# Substitutions in a nanobody designed against a polyketide cyclase

The target was a polyketide cyclase from Erwiniaceae, possibly a single domain of the protein.

Target sequence: MLPSHVVTQTIARNWVDLYETIWKPTFFPRWAAGLSQSEMSPQGERWKTSGPAGEVLIRFTDHNPYGIMDHYVDSGLGKEVYVPMRIIANEQGAQVMITLFCDSLTSEAHFAEDIAAVERDLQTLNQLMTG

Starting nanobody (VHH): QVQLQESGGGLVEAGGSLRLSCLGSGLGSGLNDMGWFRQAPGKEREFVASISVYDGETNYADSVKGRFTISRDNAKNTVYLQMSSLKPEDTAVYYCAGRISWPFRVWGQGTQVTVSS

Here is the predicted structure of the unmutated complex.
């Protein structure tokens, strides 16, 4: 069982409206700087983009009524990293959550840097959505 | 594209030694944590050892402490795993792995280590 951290961001928009605005893979590059450095292009059931190590293939969750935006990141050789992402209602607004898992490869200092980067990405999303 | 290539696996008798190598390649390599994992048949992949490319800090699984040593050669973009006092329980496919930033992991294809009694 790995150490984990949940990054959360409240956004002052109805959660269904938010989900319907951001769920598509083509929207991710507008806010998720840590995930994608270029536009998303389809490749079968996965999507191709440029990541920090080169070409990345990402498998996204289909459109759904539950606010699930989980995705699976393959930087090569078929080994996927699970990225849980959820949107839930918070009264009249929304709460977006991303979970990070700290594997044994990752130093404590680098995990903290990862958390900070995801926090910045969600802040960018908040600014885009409430602007 | 960052790529990792393992070498040095093989058959060795219990109590013997083996040195694994992991060569990294790719434009603008940003790997800052590298390490080794292993997977025996029917078991989950488990951590073996890691090294920070930045400051050289190392970590080991309890099962290999005192027997295995991880090291790096930054000029060659290579990470090594020196395995000593090998046991049949060390038999597995050994995978090199690297970290750039979450959620990106780069994996090698693996090299088989078989320790006979």
């Amino acid at each position: 069982m790995l150490p984990s951290h949940v990054v959360t961001q409240t956004i002052a928009r109805n959660w269904v409206d938010l989900y319907e605005t951001i769920w598509k893979p083509t929207f991710f590059p507008r806010w998720a700087a840590g995930l994608s450095q270029s536009e998303m292009s389809p490749q079968g059931e996965r999507w191709k983009t440029s990541g920090p190590a080169g070409e990345v293939l990402i498998r996204f969750t289909d459109h759904n009524p539950y606010g699930i935006m989980d995705h699976y990141v393959d930087s090569g050789l078929g080994k996927e990293v699970y990225v849980p992402m959820r949107i839930i209602a918070n009264e009249q607004g929304a709460q977006v959550m991303i979970t990070l898992f700290c594997d044994s490869l990752t130093s404590e200092a680098h995990f903290a840097e990862d958390i900070a980067a995801v926090e910045r990405d969600l802040q960018t999303l908040n600014q885009l959505m409430t602007g | 594209q960052v790529q990792l290539q393992e070498s040095g696996g093989g058959l060795v008798e219990a109590g013997g030694s083996l040195r694994l190598s992991c060569l990294g390649s790719g434009l603008g390599s940003g790997l800052n944590d590298m390490g080794w994992f292993r997977q025996a048949p029917g078991k989950e992949r488990e951590f073996v050892a890691s090294i920070s490319v930045y400051d050289g800090e190392t970590n080991y699984a309890d099962s290999v402490k005192g027997r295995f040593t991880i090291s790096r050669d930054n000029a060659k973009n290579t990470v090594y795993l020196q395995m000593s006092s090998l046991k049949p329980e060390d038999t597995a496919v050994y995978y090199c792995a690297g970290r750039i930033s979450w959620p990106f992991r780069v994996w090698g294809q693996g090299t088989q280590v078989t320790v006979s009694s």

The target site combined a largely hydrophobic strand surface (V56, V73, V81, V83, L100), loops around P52 and D103–S107, and a helix bearing H110, E113 and D114. The binder initially engaged it mainly through CDR3. All structures and binding effects were computed, and none was measured. Numbering is sequential along each chain and follows no antibody scheme. Substitutions always refer to the binder, and the starting design was the first running best.

## 1. S50→V

The S50→V variant's affinity was estimated to be close to that of the running best. Serine and valine at this CDR2 position both rested against target L105, so the added hydrophobic surface apparently contributed little. The substitution was not kept.

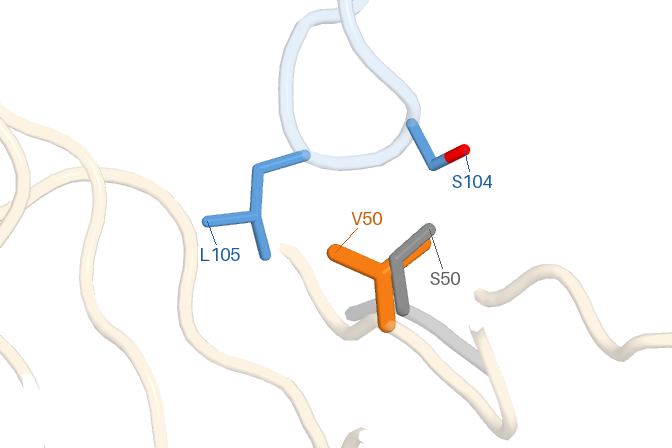
S50→V near target S104 and L105, with the old side chain in gray, the new one in orange and target residues in blue. The close-ups each come from a single predicted structure, whose polar contacts are dashed; the text counts only contacts that most of the models share.

## 2. R99→F

The predicted effect of R99→F on binding was a large reduction. In CDR3, phenylalanine preserved the arginine's contacts with target L105, T106 and H110 but could not reproduce its salt bridge to target D114. Leaving that carboxylate against a nonpolar ring was probably costly, and arginine stayed.

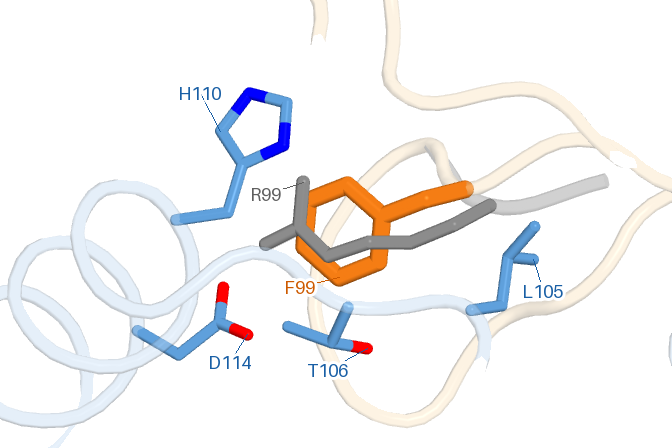
R99→F with target L105, T106, H110 and D114.

## 3. W102→Y

According to the prediction, the W102→Y variant bound better than the running best. The CDR3 tryptophan had lain against target V83, I98, L100, D114 and V118. Tyrosine gave up target I98 and V118, kept the backbone hydrogen bond to target D114, and added hydrogen bonds to the backbone of target Y82 and T99. Its hydroxyl plausibly satisfied polar groups within an otherwise hydrophobic pocket. This candidate became the running best.

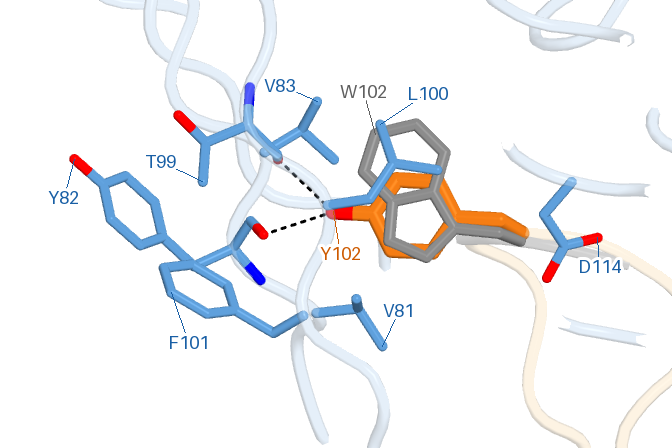
W102→Y with target Y82, V83, T99, L100 and D114.

## 4. Y54→D, Y102→L and R105→S

In the presence of Y54→D, Y102→L and R105→S, modelled binding appeared diminished. In CDR2, the aspartate hydrogen-bonded to target H110 but approached the like-charged target E113. Leucine lost the tyrosine's contact with target V83 and its bonds to target Y82 and T99. Serine lost the CDR3 arginine's salt bridge to target D103 and hydrogen bond to target T106. Any of these could have contributed, and none was retained.

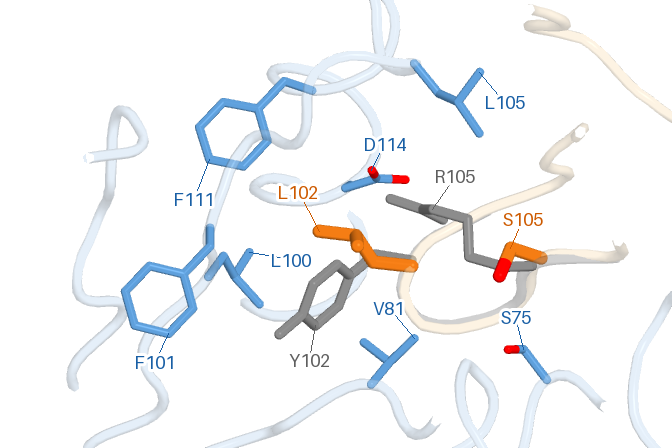
Y102→L and R105→S with target S75, V81, L100 and D114.

## 5. S50→D and R105→H

Together, S50→D and R105→H made predicted binding much weaker. The serine had been hydrogen-bonded to the backbone of target S104, and the arginine to target T106 while pairing with target D103. The candidate could not be placed reliably on the target, so no new contacts were available to explain the result. It was discarded.

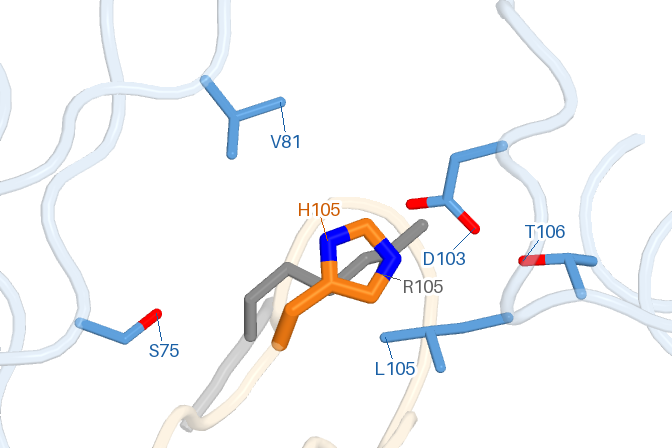
R105→H with target S75, V81, D103, L105 and T106.

## 6. S52→D and R99→H

For S52→D with R99→H, the computed verdict was improved binding. The CDR2 serine had lacked a stable partner, whereas aspartate hydrogen-bonded to target S107. Histidine shed the arginine's contacts with target L105 and H110, stayed against target T106, and replaced the salt bridge to target D114 with a hydrogen bond. Unlike phenylalanine, it thus still offered that acid a polar partner. Neither substitution was tested alone, and both were carried forward.

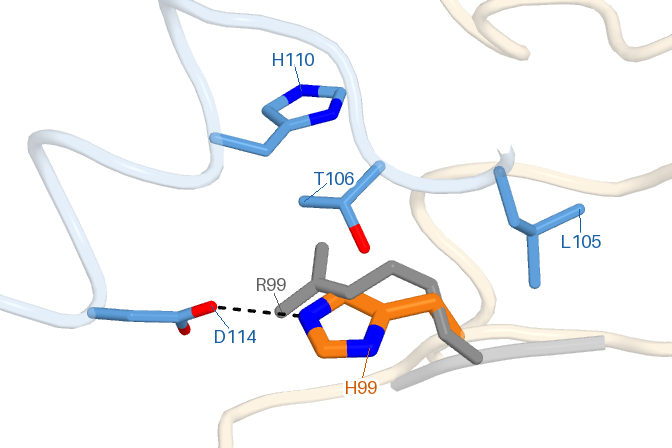
R99→H with target L105, T106, H110 and D114.

## 7. N32→R, D33→V and Y102→P

The affinity of the N32→R, D33→V, Y102→P variant was estimated to be far below that of the running best. No dependable binding mode emerged, leaving the cause unresolved. In CDR1, the asparagine had touched target H110, and the aspartate had hydrogen-bonded to target S107 and H110, which a valine side chain cannot do. Proline lacks both the tyrosine's aromatic ring and a backbone NH. The candidate was set aside.

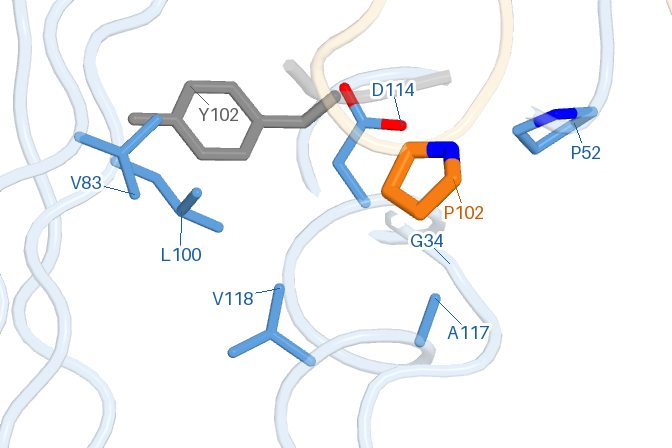
Y102→P with target V83, L100, D114 and V118.

## 8. A97→K

The computed effect of A97→K was a sharp reduction in binding. Alanine at the base of CDR3 had only grazed target L105, whereas lysine lay against it and formed a salt bridge with target D103. However, binder F37 and R105 lost contact with target L105, and binder I100 with target P52. The long side chain may have crowded its neighbours, and it was not adopted.

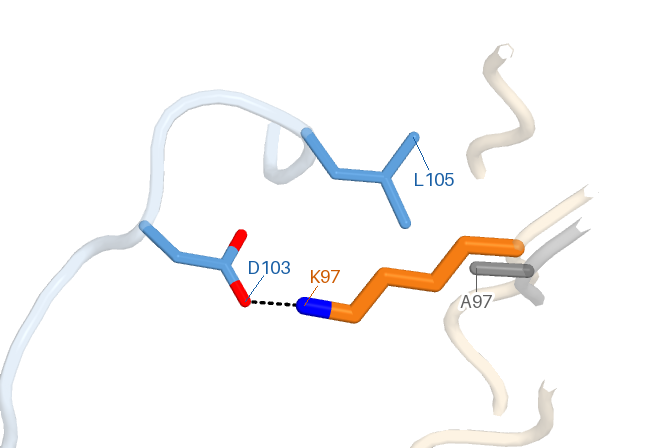
A97→K with target D103 and L105.

## 9. L27→Y and Y54→R

According to the prediction, the variant with L27→Y and Y54→R bound much like the running best. In CDR1, a marginal contact with target P52 disappeared. In CDR2, where tyrosine had only brushed target H110, arginine hydrogen-bonded to it and paired with target E113. Losses elsewhere, including the bond from binder D33 to the target S107 side chain, may have offset this. The running best was unchanged.

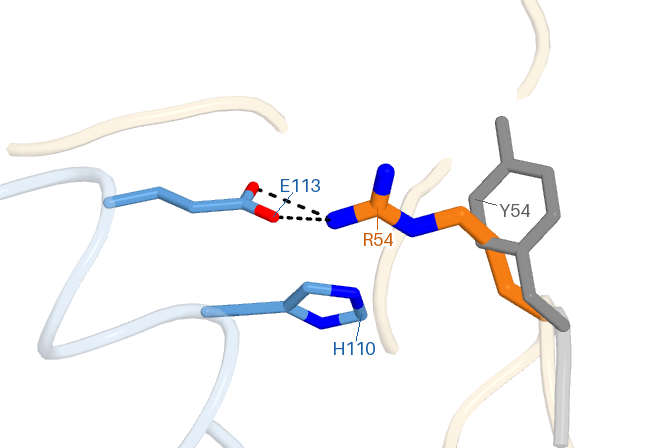
Y54→R with target H110 and E113.

## 10. R105→D

With R105→D, modelled binding appeared essentially unaffected. The charge reversal removed the arginine's contacts with target D103, L105 and T106 and placed an acid near target D103. Binder H99 gained a hydrogen bond to target T106, but the contacts did not fully explain this tolerance. The salt bridge seemed dispensable, although the substitution was not kept.

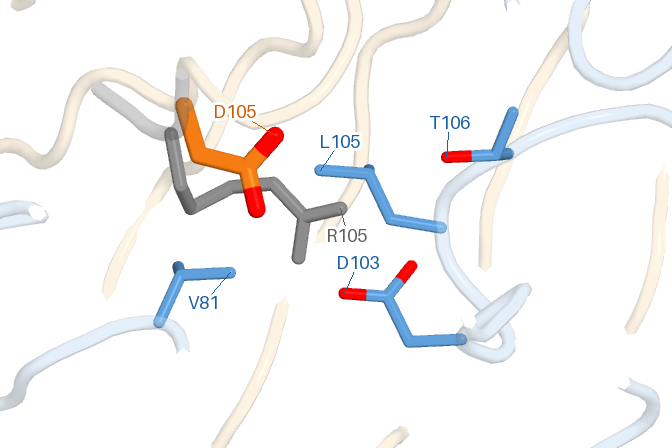
R105→D with target V81, D103, L105 and T106.

## 11. G35→L, S50→P and R105→K

Combining G35→L, S50→P and R105→K made binding much weaker in the model. Lysine reproduced the arginine's contacts, and the CDR1 leucine met target L105 more fully than glycine had. Proline lost the serine's hydrogen bond to target S104 and its contact with target L105, while the binder's N-terminus released target A53 and E55. Added bulk or backbone strain may have shifted the binder. All three were dropped.

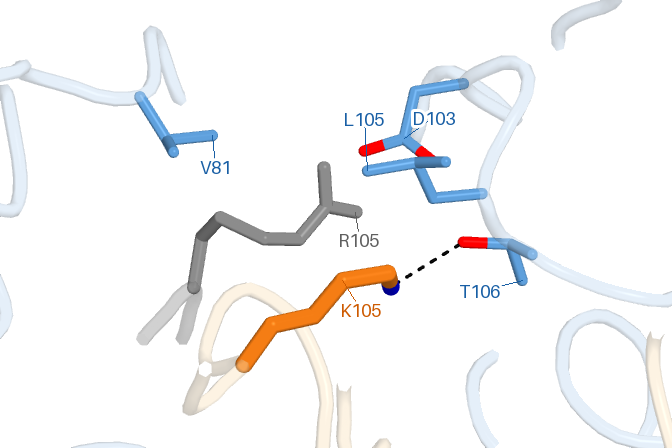
R105→K with target V81, D103, L105 and T106.

## 12. N32→K, A97→G and R105→K

For N32→K, A97→G and R105→K, the prediction was improved binding relative to the running best. Binder K32 kept the asparagine's contact with target H110 and added a salt bridge to target E113. Glycine, like alanine, only skimmed target L105. Binder K105 retained the bonds to target D103 and T106 while trading target L105 for V81. The new charge pair was a plausible contributor, but no substitution was isolated. This candidate became the running best.

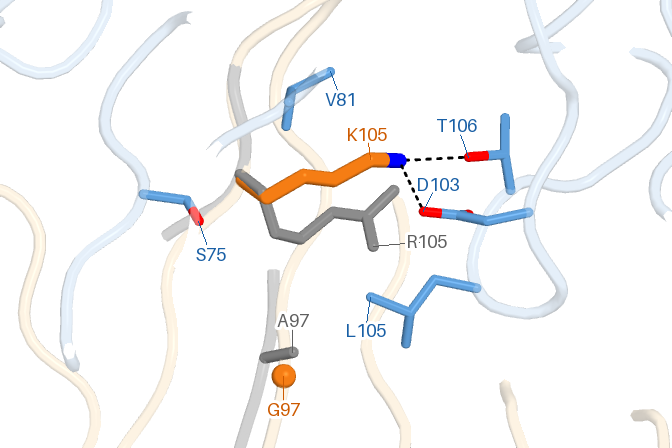
R105→K and A97→G with target V81, D103, L105 and T106.

## 13. I100→V and S101→E

The affinity of the I100→V, S101→E variant was estimated to be lower than that of the running best. In CDR3, valine kept the isoleucine's contact with target A53 and added target P52. Glutamate also pressed against target P52, where serine had only grazed target P52 and D114. The added contact evidently brought no net benefit, and neither substitution was retained.

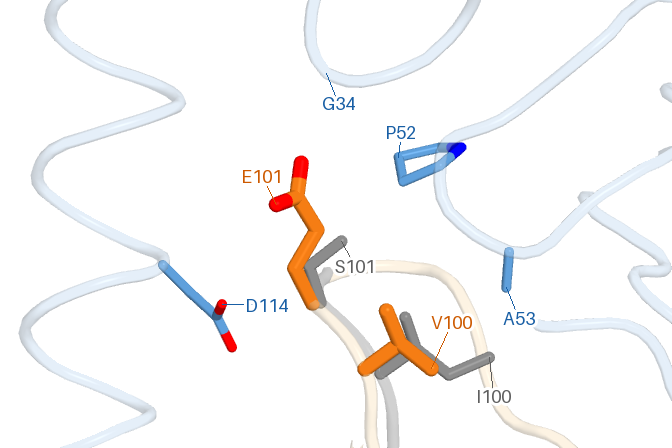
I100→V and S101→E with target G34, P52, A53 and D114.

## 14. G30→L, G97→A and S101→E

The predicted effect of G30→L, G97→A and S101→E was reduced binding. The CDR1 leucine brushed target P52, where glycine had no steady partner, and alanine settled more closely against target L105. Glutamate made only glancing contacts with target G34, P52 and D114, while binder Q1 lost its hydrogen bond to target E55. The candidate was not carried forward.

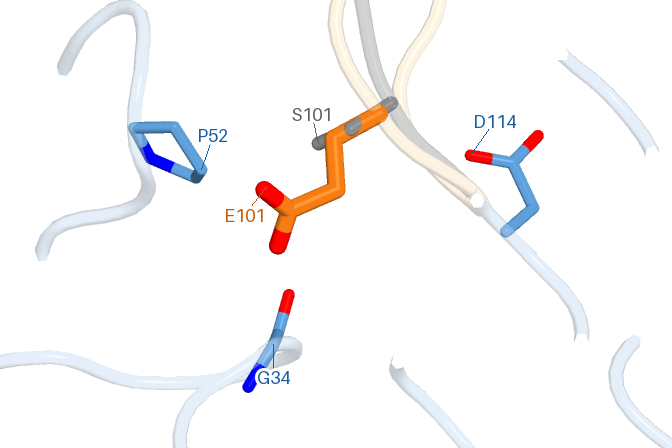
S101→E with target G34, P52 and D114.

## 15. D33→F, G35→A and G98→L

According to the prediction, the variant with D33→F, G35→A and G98→L bound far worse than the running best. Phenylalanine covered the same region as the aspartate but lost its hydrogen bonds to target S107 and H110. Binder S50 and D52 also lost their bonds to target S104 and S107, while the alanine and the CDR3 leucine made little contact. Disruption of this polar network was a likely cause, and the candidate was discarded.

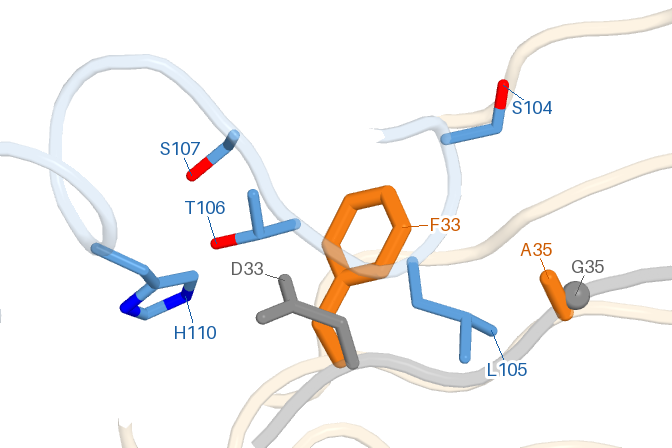
D33→F and G35→A with target S104, L105, T106, S107 and H110.

## 16. G30→L and S101→E

In the presence of G30→L and S101→E, computed binding appeared diminished. Leucine gained a contact with target A53 that glycine had lacked, and glutamate lay against target P52. The decline therefore did not require G97→A. Neither substitution was kept.

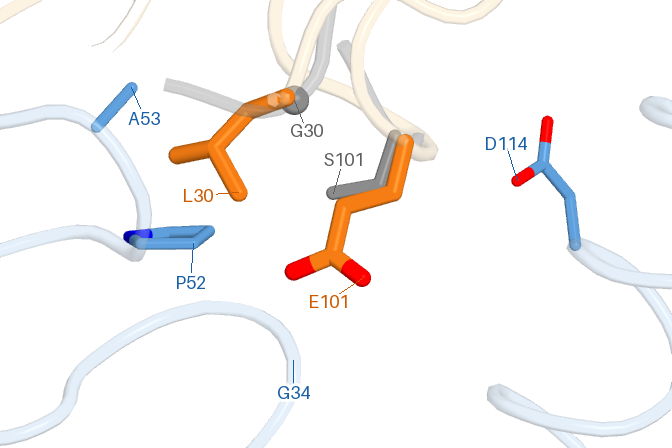
S101→E and G30→L with target G34, P52, A53 and D114.

## 17. S101→E

Alone, S101→E made predicted binding weaker. Glutamate again replaced the serine's light contacts with a closer one to target P52. A carboxylate beside a nonpolar ring, near the acidic target D114, probably paid a desolvation or electrostatic penalty. This substitution could also account for the declines in candidates 13, 14 and 16. Serine stayed.

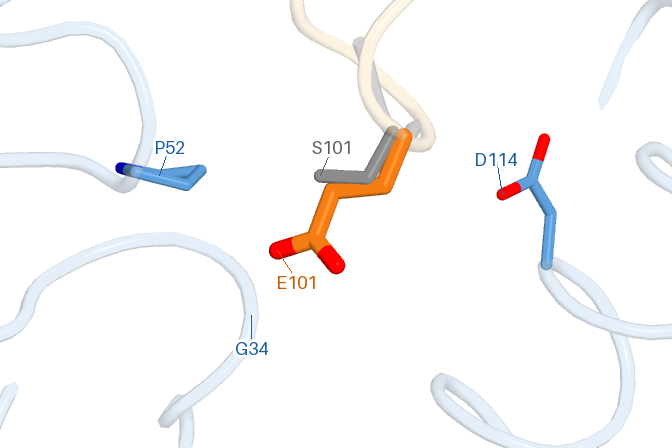
S101→E with target G34, P52 and D114.

## Final design and preferences of the target

Candidate 12 was the best overall, carrying N32→K, S52→D, A97→G, R99→H, W102→Y and R105→K. It was predicted to bind far better than the starting design, with a confidently modelled interface.

Final sequence: QVQLQESGGGLVEAGGSLRLSCLGSGLGSGLKDMGWFRQAPGKEREFVASIDVYDGETNYADSVKGRFTISRDNAKNTVYLQMSSLKPEDTAVYYCGGHISYPFKVWGQGTQVTVSS

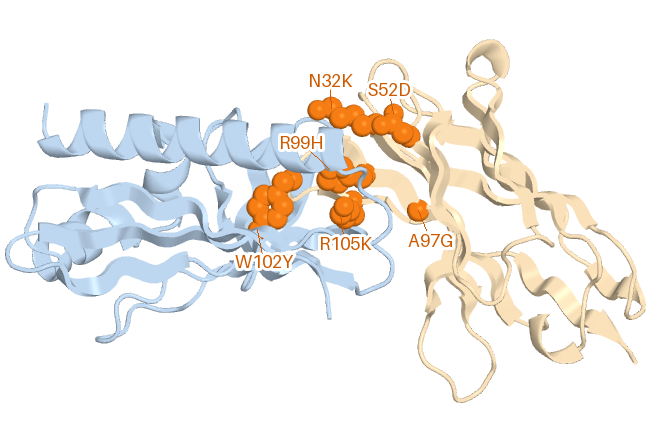
The final complex, with the target in pale blue, the binder in pale orange and side chains differing from the start as orange spheres.

The predictions favored a CDR3 that covered the target's hydrophobic surface while satisfying its polar groups. Binder Y102, the only gain isolated to one substitution, lay against target V83, L100 and V118 and hydrogen-bonded to the backbone of target T99. Binder P103 and F104, never varied, covered target L35, V56, V73 and V81.

Along the target's D103–S107 loop and helix, the predictions favored polar side chains: a hydrogen-bond donor at binder position 99 for target D114, and binder D33, S50 and D52 for target S104, S107 and H110. Binder K32 paired with target E113, although its own contribution was unresolved. Binder position 105 accommodated lysine, arginine and even aspartate.

The predictions disfavored phenylalanine at binder position 99, lysine at 97 and glutamate at 101, with small residues preferred at the latter two. Nonpolar replacements of binder D33 and larger residues at binder position 35 also fared poorly, though only in combinations. A new salt bridge or added hydrophobic contact did not reliably improve predicted binding, particularly when neighbouring contacts were lost.